Designing a minibinder for a ribosomal subunit interface protein

The target is a ribosomal subunit interface protein from Nitrospirota.

Target sequence: MQILVNTDNHIEGSEELTRQTEAVVRHALERFSRQITRVEVFYTDEDSGARSTERDKRCLIEVHAAGLKPIAAGERGATVEQALNAAADTVEETLDRTLGRLHDTKQRRPGKAA

Starting binder sequence: MKIKIKSENKKEKGMKIAYFLNLEAGITININIDKFEKTVSIYVWDEDVFISVNYGYSSTPEEVYEEAKKIGLKIAEKILKKKLQ

Predicted structure:
Amino acid sequence: MQILVNTDNHIEGSEELTRQTEAVVRHALERFSRQITRVEVFYTDEDSGARSTERDKRCLIEVHAAGLKPIAAGERGATVEQALNAAADTVEETLDRTLGRLHDTKQRRPGKAA
Amino acid sequence: MKIKIKSENKKEKGMKIAYFLNLEAGITININIDKFEKTVSIYVWDEDVFISVNYGYSSTPEEVYEEAKKIGLKIAEKILKKKLQ
């Protein structure tokens, strides 16, 4: 599973951000790794006059799987980490629905995404 | 109807082109082109609408962007109508 990290001009890309992104994405999506060919992560800091300073970091995750239509989730947060975690949870939920059930232990999993 | 584009940014790195469109009413669109995979994706933030397709080998990235932009703007116009209600 290849993970590519992209940032716009308003967010400085770093090796630390890349490693953190890869770790979060792998943790969330590893159980789907047989089908995933690549994951692309895009960070944006919205330049808005809307004064949304508390949640102006954006993380878009696109998941590409062999033979399947790609999926994506975009989430906002006060930090790139918060936006990333939210987006990763959302794509995990979407993949869970799209690729079917992974395991009957989903009752044990609620604490993972909460 | 035509939705107003407030800003349009393009970032090209290697085989990837990312477009960031900020529209009126705070609507944001991401259009991402992968020239190697020949894919284009459209993400419209407020409604979490995502479309991703392969484009034809005879299409240029510019042609692909213009088509994707048209689709994204149409979706954004629907969002704008809902916000005005």

All structures and effects described here are computed predictions, and none has been confirmed by experiment.

Variant 1. Trp45, on the binder's fourth strand, rests against target Arg58, Cys59, Gly74, Glu75 and Arg76. Is the W45M variant predicted to lose affinity for the target? Result: Yes, predicted affinity is lost, and the starting design remains the running best. The variant cannot be placed reliably on the target. A slim, flexible methionine probably cannot cover the surface that the broad indole ring spans.

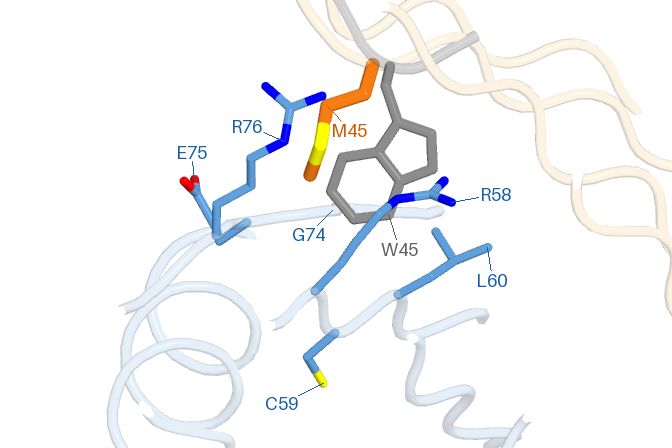
W45M near target Arg58, Gly74 and Arg76, with the old side chain in gray, the new one in orange and target residues in blue. These views use one predicted model apiece and draw its polar contacts as dashes; the text counts only contacts that most of the models share.

Variant 2. Asn22, on the binder's second strand, makes no lasting contact with the target. Would you expect N22K to destabilise the binder–target complex? Result: No, the complex is predicted to be stabilised, and N22K enters the running best. Lys22 forms a salt bridge with target Asp8 and a hydrogen bond to the backbone of Asp45. Elsewhere, binder Lys13 bonds to the backbone of target Val5, and binder Lys16 meets target Leu4. The longer side chain seems to reach polar groups that asparagine misses.

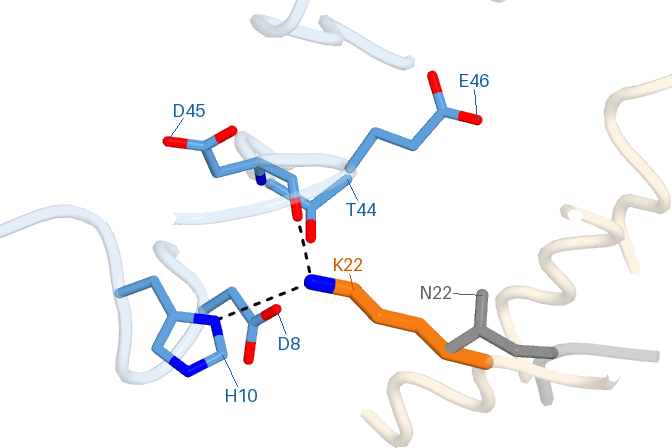
N22K with target Asp8, Thr44, Asp45 and Glu46.

Variant 3. Lys16, also on the binder's second strand, lies against target Leu4 and forms a salt bridge with Glu40, but sits near the like charge of Arg38. If we make K16R, do we lose predicted affinity? Result: No, predicted affinity stays about the same, and the running best keeps lysine. Arg16 retains the Leu4 contact and trades the salt bridge for a hydrogen bond to target Asn6, which binder Phe20 now touches too. These gains and losses may roughly cancel.

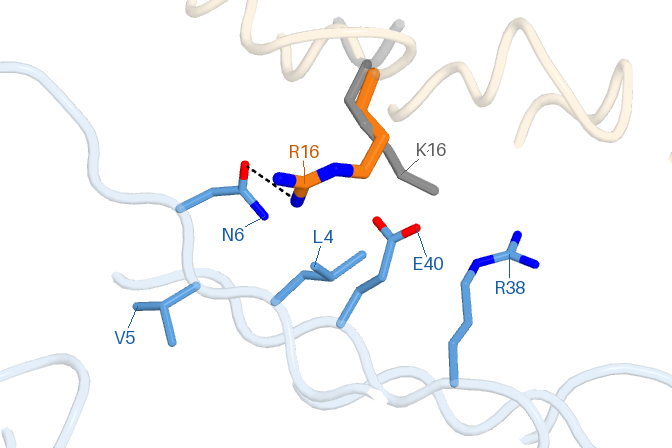
K16R with target Leu4, Asn6, Arg38 and Glu40.

Variant 4. Glu37, in a binder loop, only grazes target Arg38. Does E37Q make this a weaker binder in the prediction? Result: Yes, it is predicted to be weaker, and Glu37 stays. Gln37 grazes Arg38 in the same way, so the contacts do not explain the drop. One possibility is that the negative charge attracts the arginine from a distance.

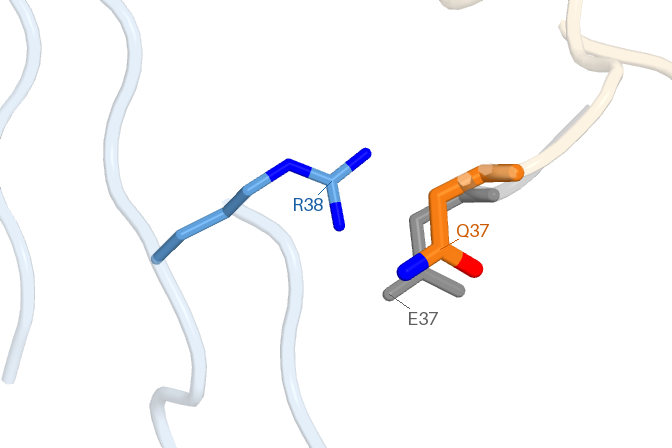
E37Q with target Arg38.

Variant 5. Phe50, on the binder's fifth strand, lies across target Glu62, Pro70, Ile71 and Ala72. Is the F50V variant predicted to lose affinity for the target? Result: Yes, much of the predicted affinity is lost, and the mutation is dropped. No dependable arrangement of the complex emerges. Valine is hydrophobic and suits a strand, but it is probably too short to cover this patch.

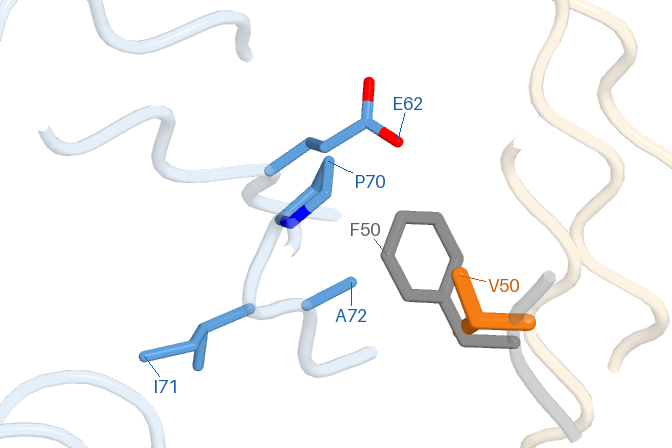
F50V with target Glu62, Pro70, Ile71 and Ala72.

Variant 6. In the running best, which carries N22K, binder Trp45 contacts target Arg58, Cys59, Leu60, Gly74 and Glu75. Would you expect W45M to destabilise this complex? Result: Yes, the complex is predicted to be greatly destabilised, and Trp45 stays. Once more, the binder's position on the target is uncertain. The contacts gained with Lys22 apparently cannot make up for losing the ring.

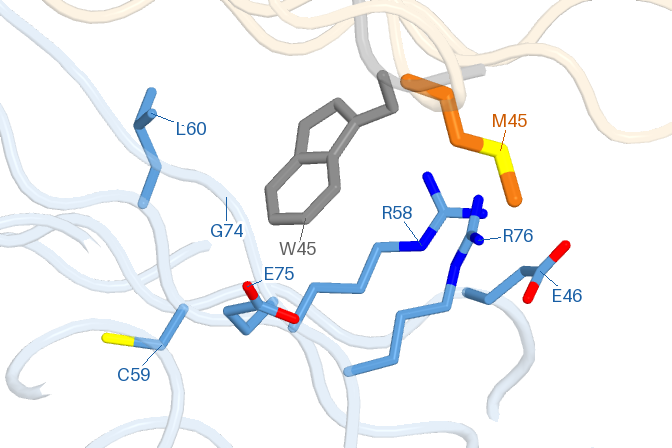
W45M, with the variant laid onto the earlier design's pose, near target Arg58, Leu60, Gly74 and Glu75.

Variant 7. Tyr43, on the binder's fourth strand, sits against target Leu60 and Gly74 and hydrogen-bonds to the Gly74 backbone. If we make Y43M, do we lose predicted affinity? Result: Yes, predicted affinity falls sharply, and the running best is unchanged. The modelled complex is too uncertain to assign contacts. Methionine has neither the flat ring nor the hydroxyl, which suggests that hydrophobicity alone is not enough here.

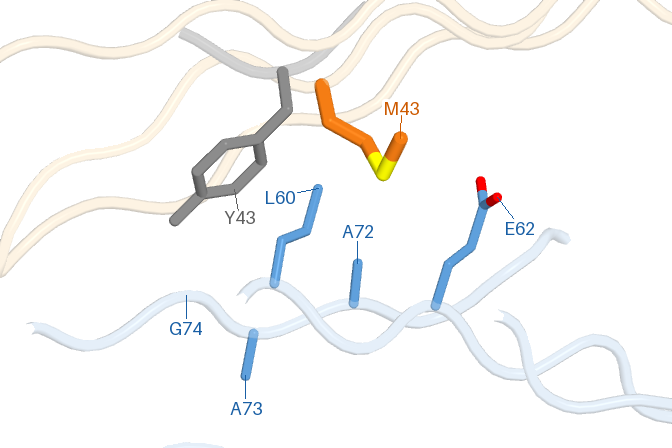
Y43M with target Leu60, Glu62, Ala72 and Gly74.

Variant 8. The same binder Tyr43, which touches target Leu60 and bonds to Gly74, now gives way to a small polar residue. Does Y43N make this a weaker binder in the prediction? Result: Yes, it is predicted to be much weaker, so tyrosine stays. This variant also lacks a trustworthy placement. Asparagine can form hydrogen bonds but has little reach or packing surface. Together, the two replacements suggest a need for the ring, perhaps along with its hydroxyl.

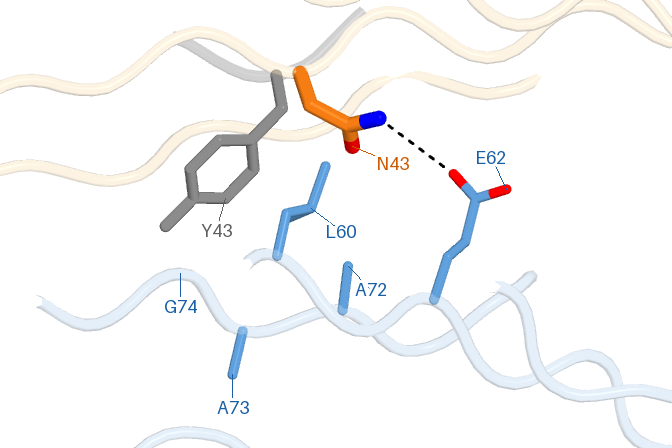
Y43N with target Leu60, Glu62, Ala72 and Gly74.

Variant 9. Binder Lys16 still touches target Leu4 and pairs with Glu40, close to the positive Arg38. Is the K16Y variant predicted to lose affinity for the target? Result: No, it gains predicted affinity, and the running best becomes N22K+K16Y. Tyr16 lies against Leu4 and Arg38. Binder Phe20 gains contact with target Asn6, while binder Asp34 settles against target Arg38 and is no longer close to the like-charged Glu40. Removing a positive charge beside Arg38 may be worth more than the lost salt bridge.

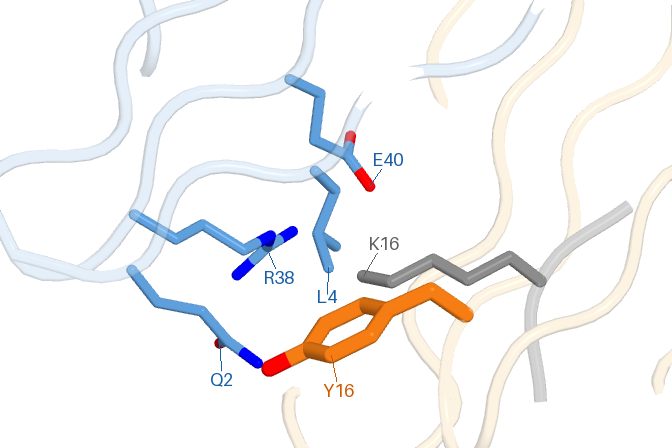
K16Y with target Gln2, Leu4, Arg38 and Glu40.

Variant 10. With Tyr16 in place, binder Trp45 still covers target Arg58, Cys59, Leu60, Gly74 and Glu75. Would you expect W45M to destabilise this version of the complex? Result: Yes, the complex is likely destabilised, and the mutation is set aside. This time the binder can be placed, and Met45 reaches only Arg58 and Gly74. Other contacts shift: binder Asp46 gains a salt bridge with target Arg76, for example, while binder Asn9 loses its bond to target Asp8. The smaller footprint at position 45 probably accounts for the decline.

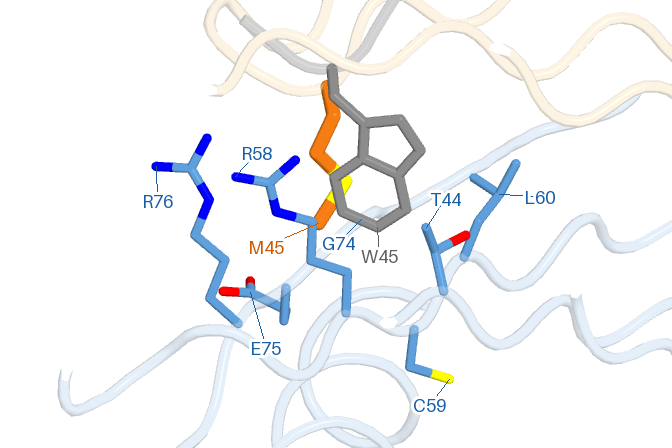
W45M with target Arg58, Cys59, Leu60, Gly74, Glu75 and Arg76.

Variant 11. In the same running best, binder Phe50 spans target Glu62, Pro70, Ile71 and Ala72. If we make F50V here, do we lose predicted affinity? Result: Yes, predicted affinity falls, and Phe50 is retained. Val50 touches only Ala72. Binder Tyr16 gains a hydrogen bond to target Gln2 and binder Tyr43 reaches target Ala72, but these additions do not appear to replace the surface covered by the phenyl ring.

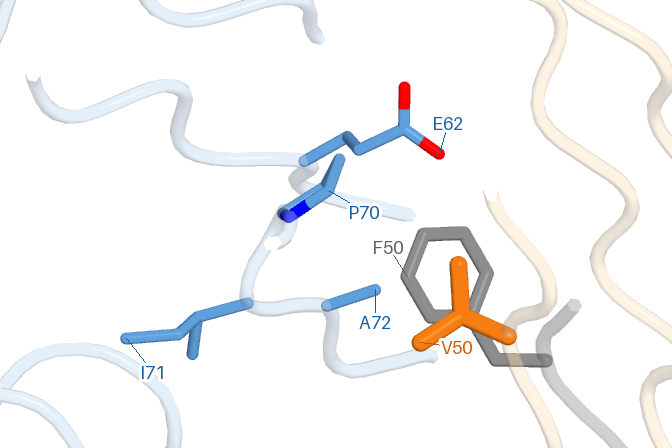
F50V with target Glu62, Pro70, Ile71 and Ala72.

Variant 12. Binder Tyr16 rests on target Leu4 and Arg38. Does Y16N make this a weaker binder in the prediction? Result: No, predicted binding is about unchanged, and the running best keeps tyrosine. Asn16 hydrogen-bonds to target Glu40 instead, and binder Asp34 is again near that glutamate's like charge. The ring thus seems dispensable. Tyrosine and asparagine are both neutral, whereas lysine and arginine are positive, which fits the idea that charge matters more than size here.

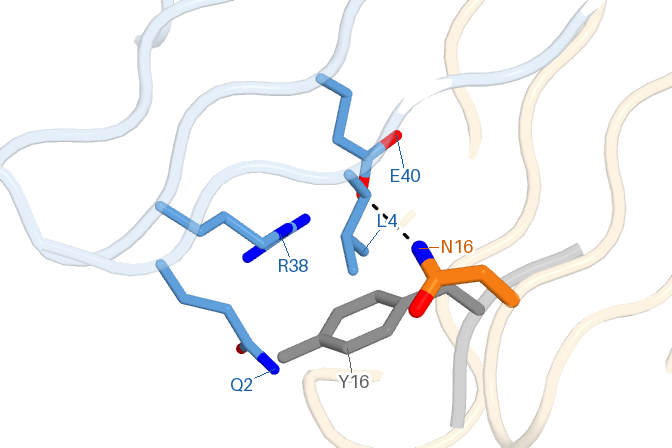
Y16N with target Gln2, Leu4, Arg38 and Glu40.

Variant 13. Glu47, in the loop between the binder's fourth and fifth strands, has no persistent target contact. Is the E47D variant predicted to lose affinity for the target? Result: No, it gains a great deal of predicted affinity, and E47D joins the running best. Asp47 lies against target Arg76 and forms a salt bridge with it. Binder Tyr43 switches its hydrogen bond from target Gly74 to Glu62, the backbone of binder Gly26 bonds to target Arg58, and binder Lys22 meets target Thr44. Binder Asn9 loses its bond to target Asp8, and binder Asp34 its packing against target Arg38. Since the charge is unchanged, the shorter side chain probably positions the carboxylate better, though the wider rearrangement may contribute.

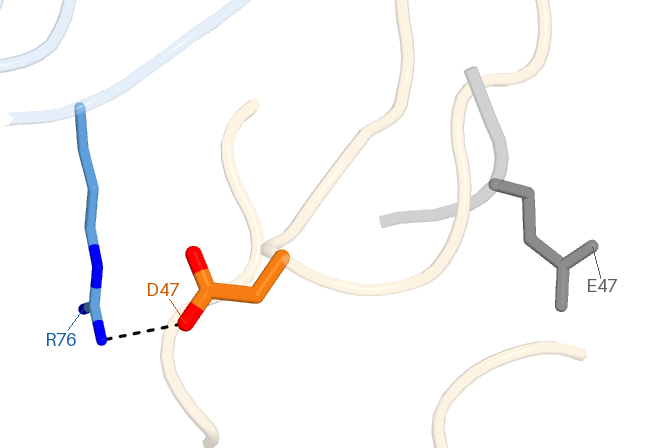
E47D with target Arg76, with the old binder laid onto the new pose.

Variant 14. Lys13, on the binder's first strand, hydrogen-bonds to the backbone of target Val5. Would you expect K13Q to destabilise the binder–target complex? Result: No, predicted stability stays about the same, and the mutation is not carried forward. Gln13 keeps the Val5 bond and adds another to target Asn6, without evident benefit. The positive charge seems unnecessary at this position.

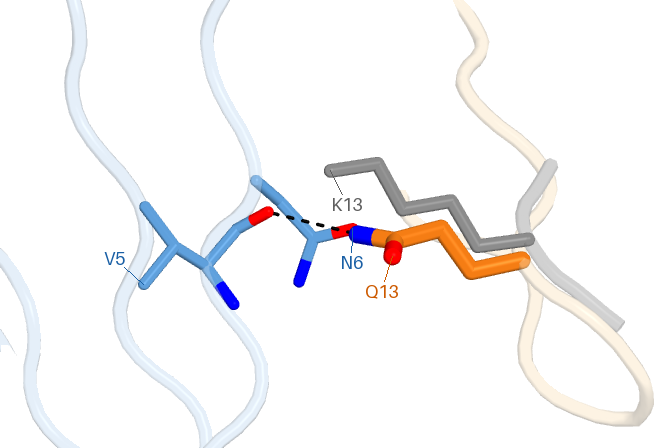
K13Q with target Val5 and Asn6.

Variant 15. Binder Lys22 now pairs with target Asp8, touches Thr44 and Glu46, and bonds to the Asp45 backbone. If we make K22Q, do we lose predicted affinity? Result: No, predicted affinity is roughly kept, and lysine stays in the running best. Gln22 hydrogen-bonds to Thr44 and touches Glu46, while binder Asn32 loses its bond to target Glu62. The Asp8 salt bridge appears replaceable by other polar contacts.

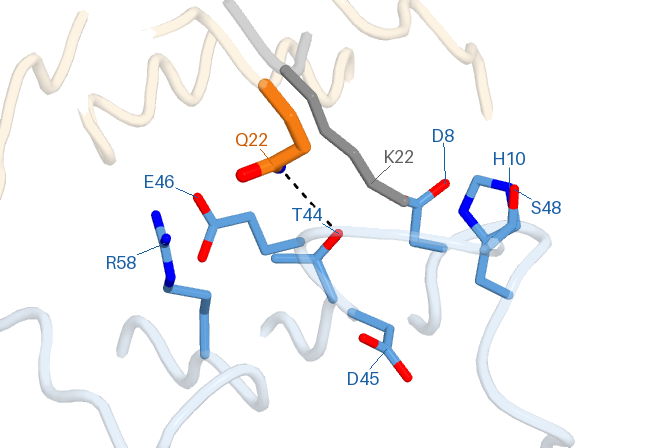
K22Q with target Asp8, Thr44, Asp45 and Glu46.

Variant 16. Binder Lys22, with the same links to target Asp8, Thr44, Asp45 and Glu46, is next exchanged for a polar ring. Does K22H make this a weaker binder in the prediction? Result: No, predicted binding is essentially unchanged, as is the running best. His22 hydrogen-bonds to Thr44 and nestles against it, Glu46 and Arg58. Lysine, glutamine and histidine all extend farther than the original asparagine, so reach and polarity may be what count.

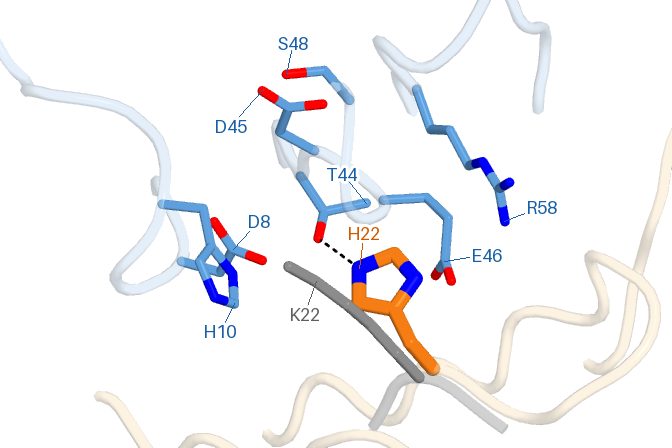
K22H with target Asp8, Thr44, Glu46 and Arg58.

Variant 17. Asn30, on the binder's third strand, touches target Leu60. Is the N30W variant predicted to lose affinity for the target? Result: Yes, the predicted loss is large, and Asn30 stays. Trp30 contacts target Phe42 as well as Leu60, but binder Asn9, Ala18 and Phe20 lose their contacts with target Asn9, Phe42 and Thr7, respectively. The bulky ring probably crowds the interface and lifts other parts of the binder away.

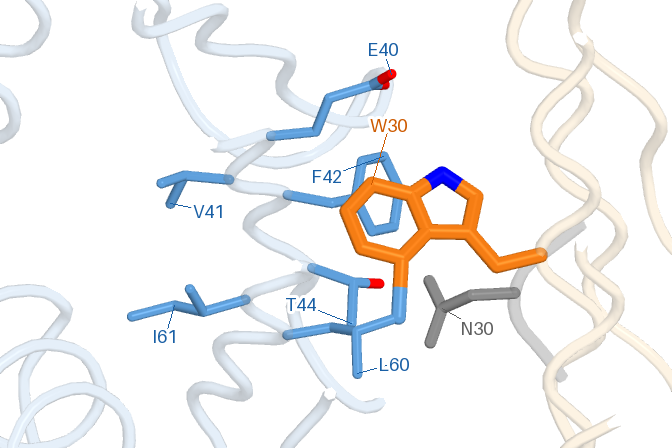
N30W with target Glu40, Phe42, Thr44 and Leu60.

The best design overall is N22K+K16Y+E47D. It is predicted to bind far better than the starting design, with a confidently modelled interface.

Final binder sequence: MKIKIKSENKKEKGMYIAYFLKLEAGITININIDKFEKTVSIYVWDDDVFISVNYGYSSTPEEVYEEAKKIGLKIAEKILKKKLQ

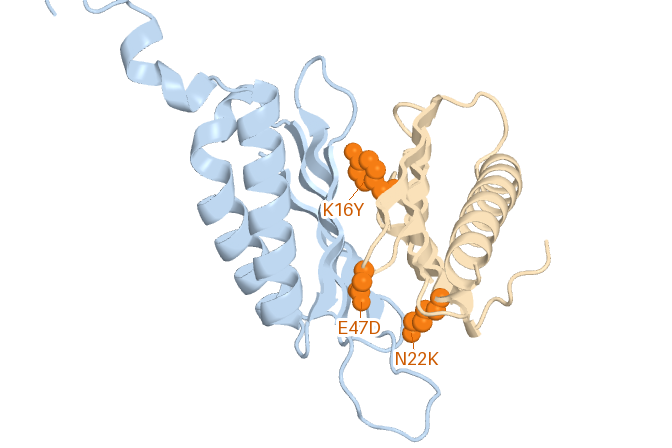
The whole final complex, with the target in pale blue, the binder in pale orange and the side chains that differ from the start as orange spheres.

For this target, the predictions favor aromatic side chains laid across the exposed strands. Binder Tyr43 covers target Leu60, Glu62 and Ala72, Trp45 covers Arg58, Gly74 and Glu75, and Phe50 covers Leu60 and Ala72 through Gly74. Every smaller replacement tried at these positions lowers predicted affinity. Binder Phe20 against target Asn6 to Asp8 and Phe42, and the salt bridge from binder Asp34 to target Arg38, also belong to the modelled interface, but neither residue is tested by mutation.

Around these contacts, the predictions favor aspartate at binder position 47 to meet target Arg76, and a polar residue at 22 long enough to reach target Thr44 and Glu46, whether lysine, glutamine or histidine. Position 16, near target Arg38, does best with a neutral residue such as tyrosine or asparagine, while position 13 accepts lysine or glutamine. The predictions argue against shrinking the rings at 43, 45 and 50, neutralising binder Glu37, or putting a side chain as bulky as tryptophan at 30.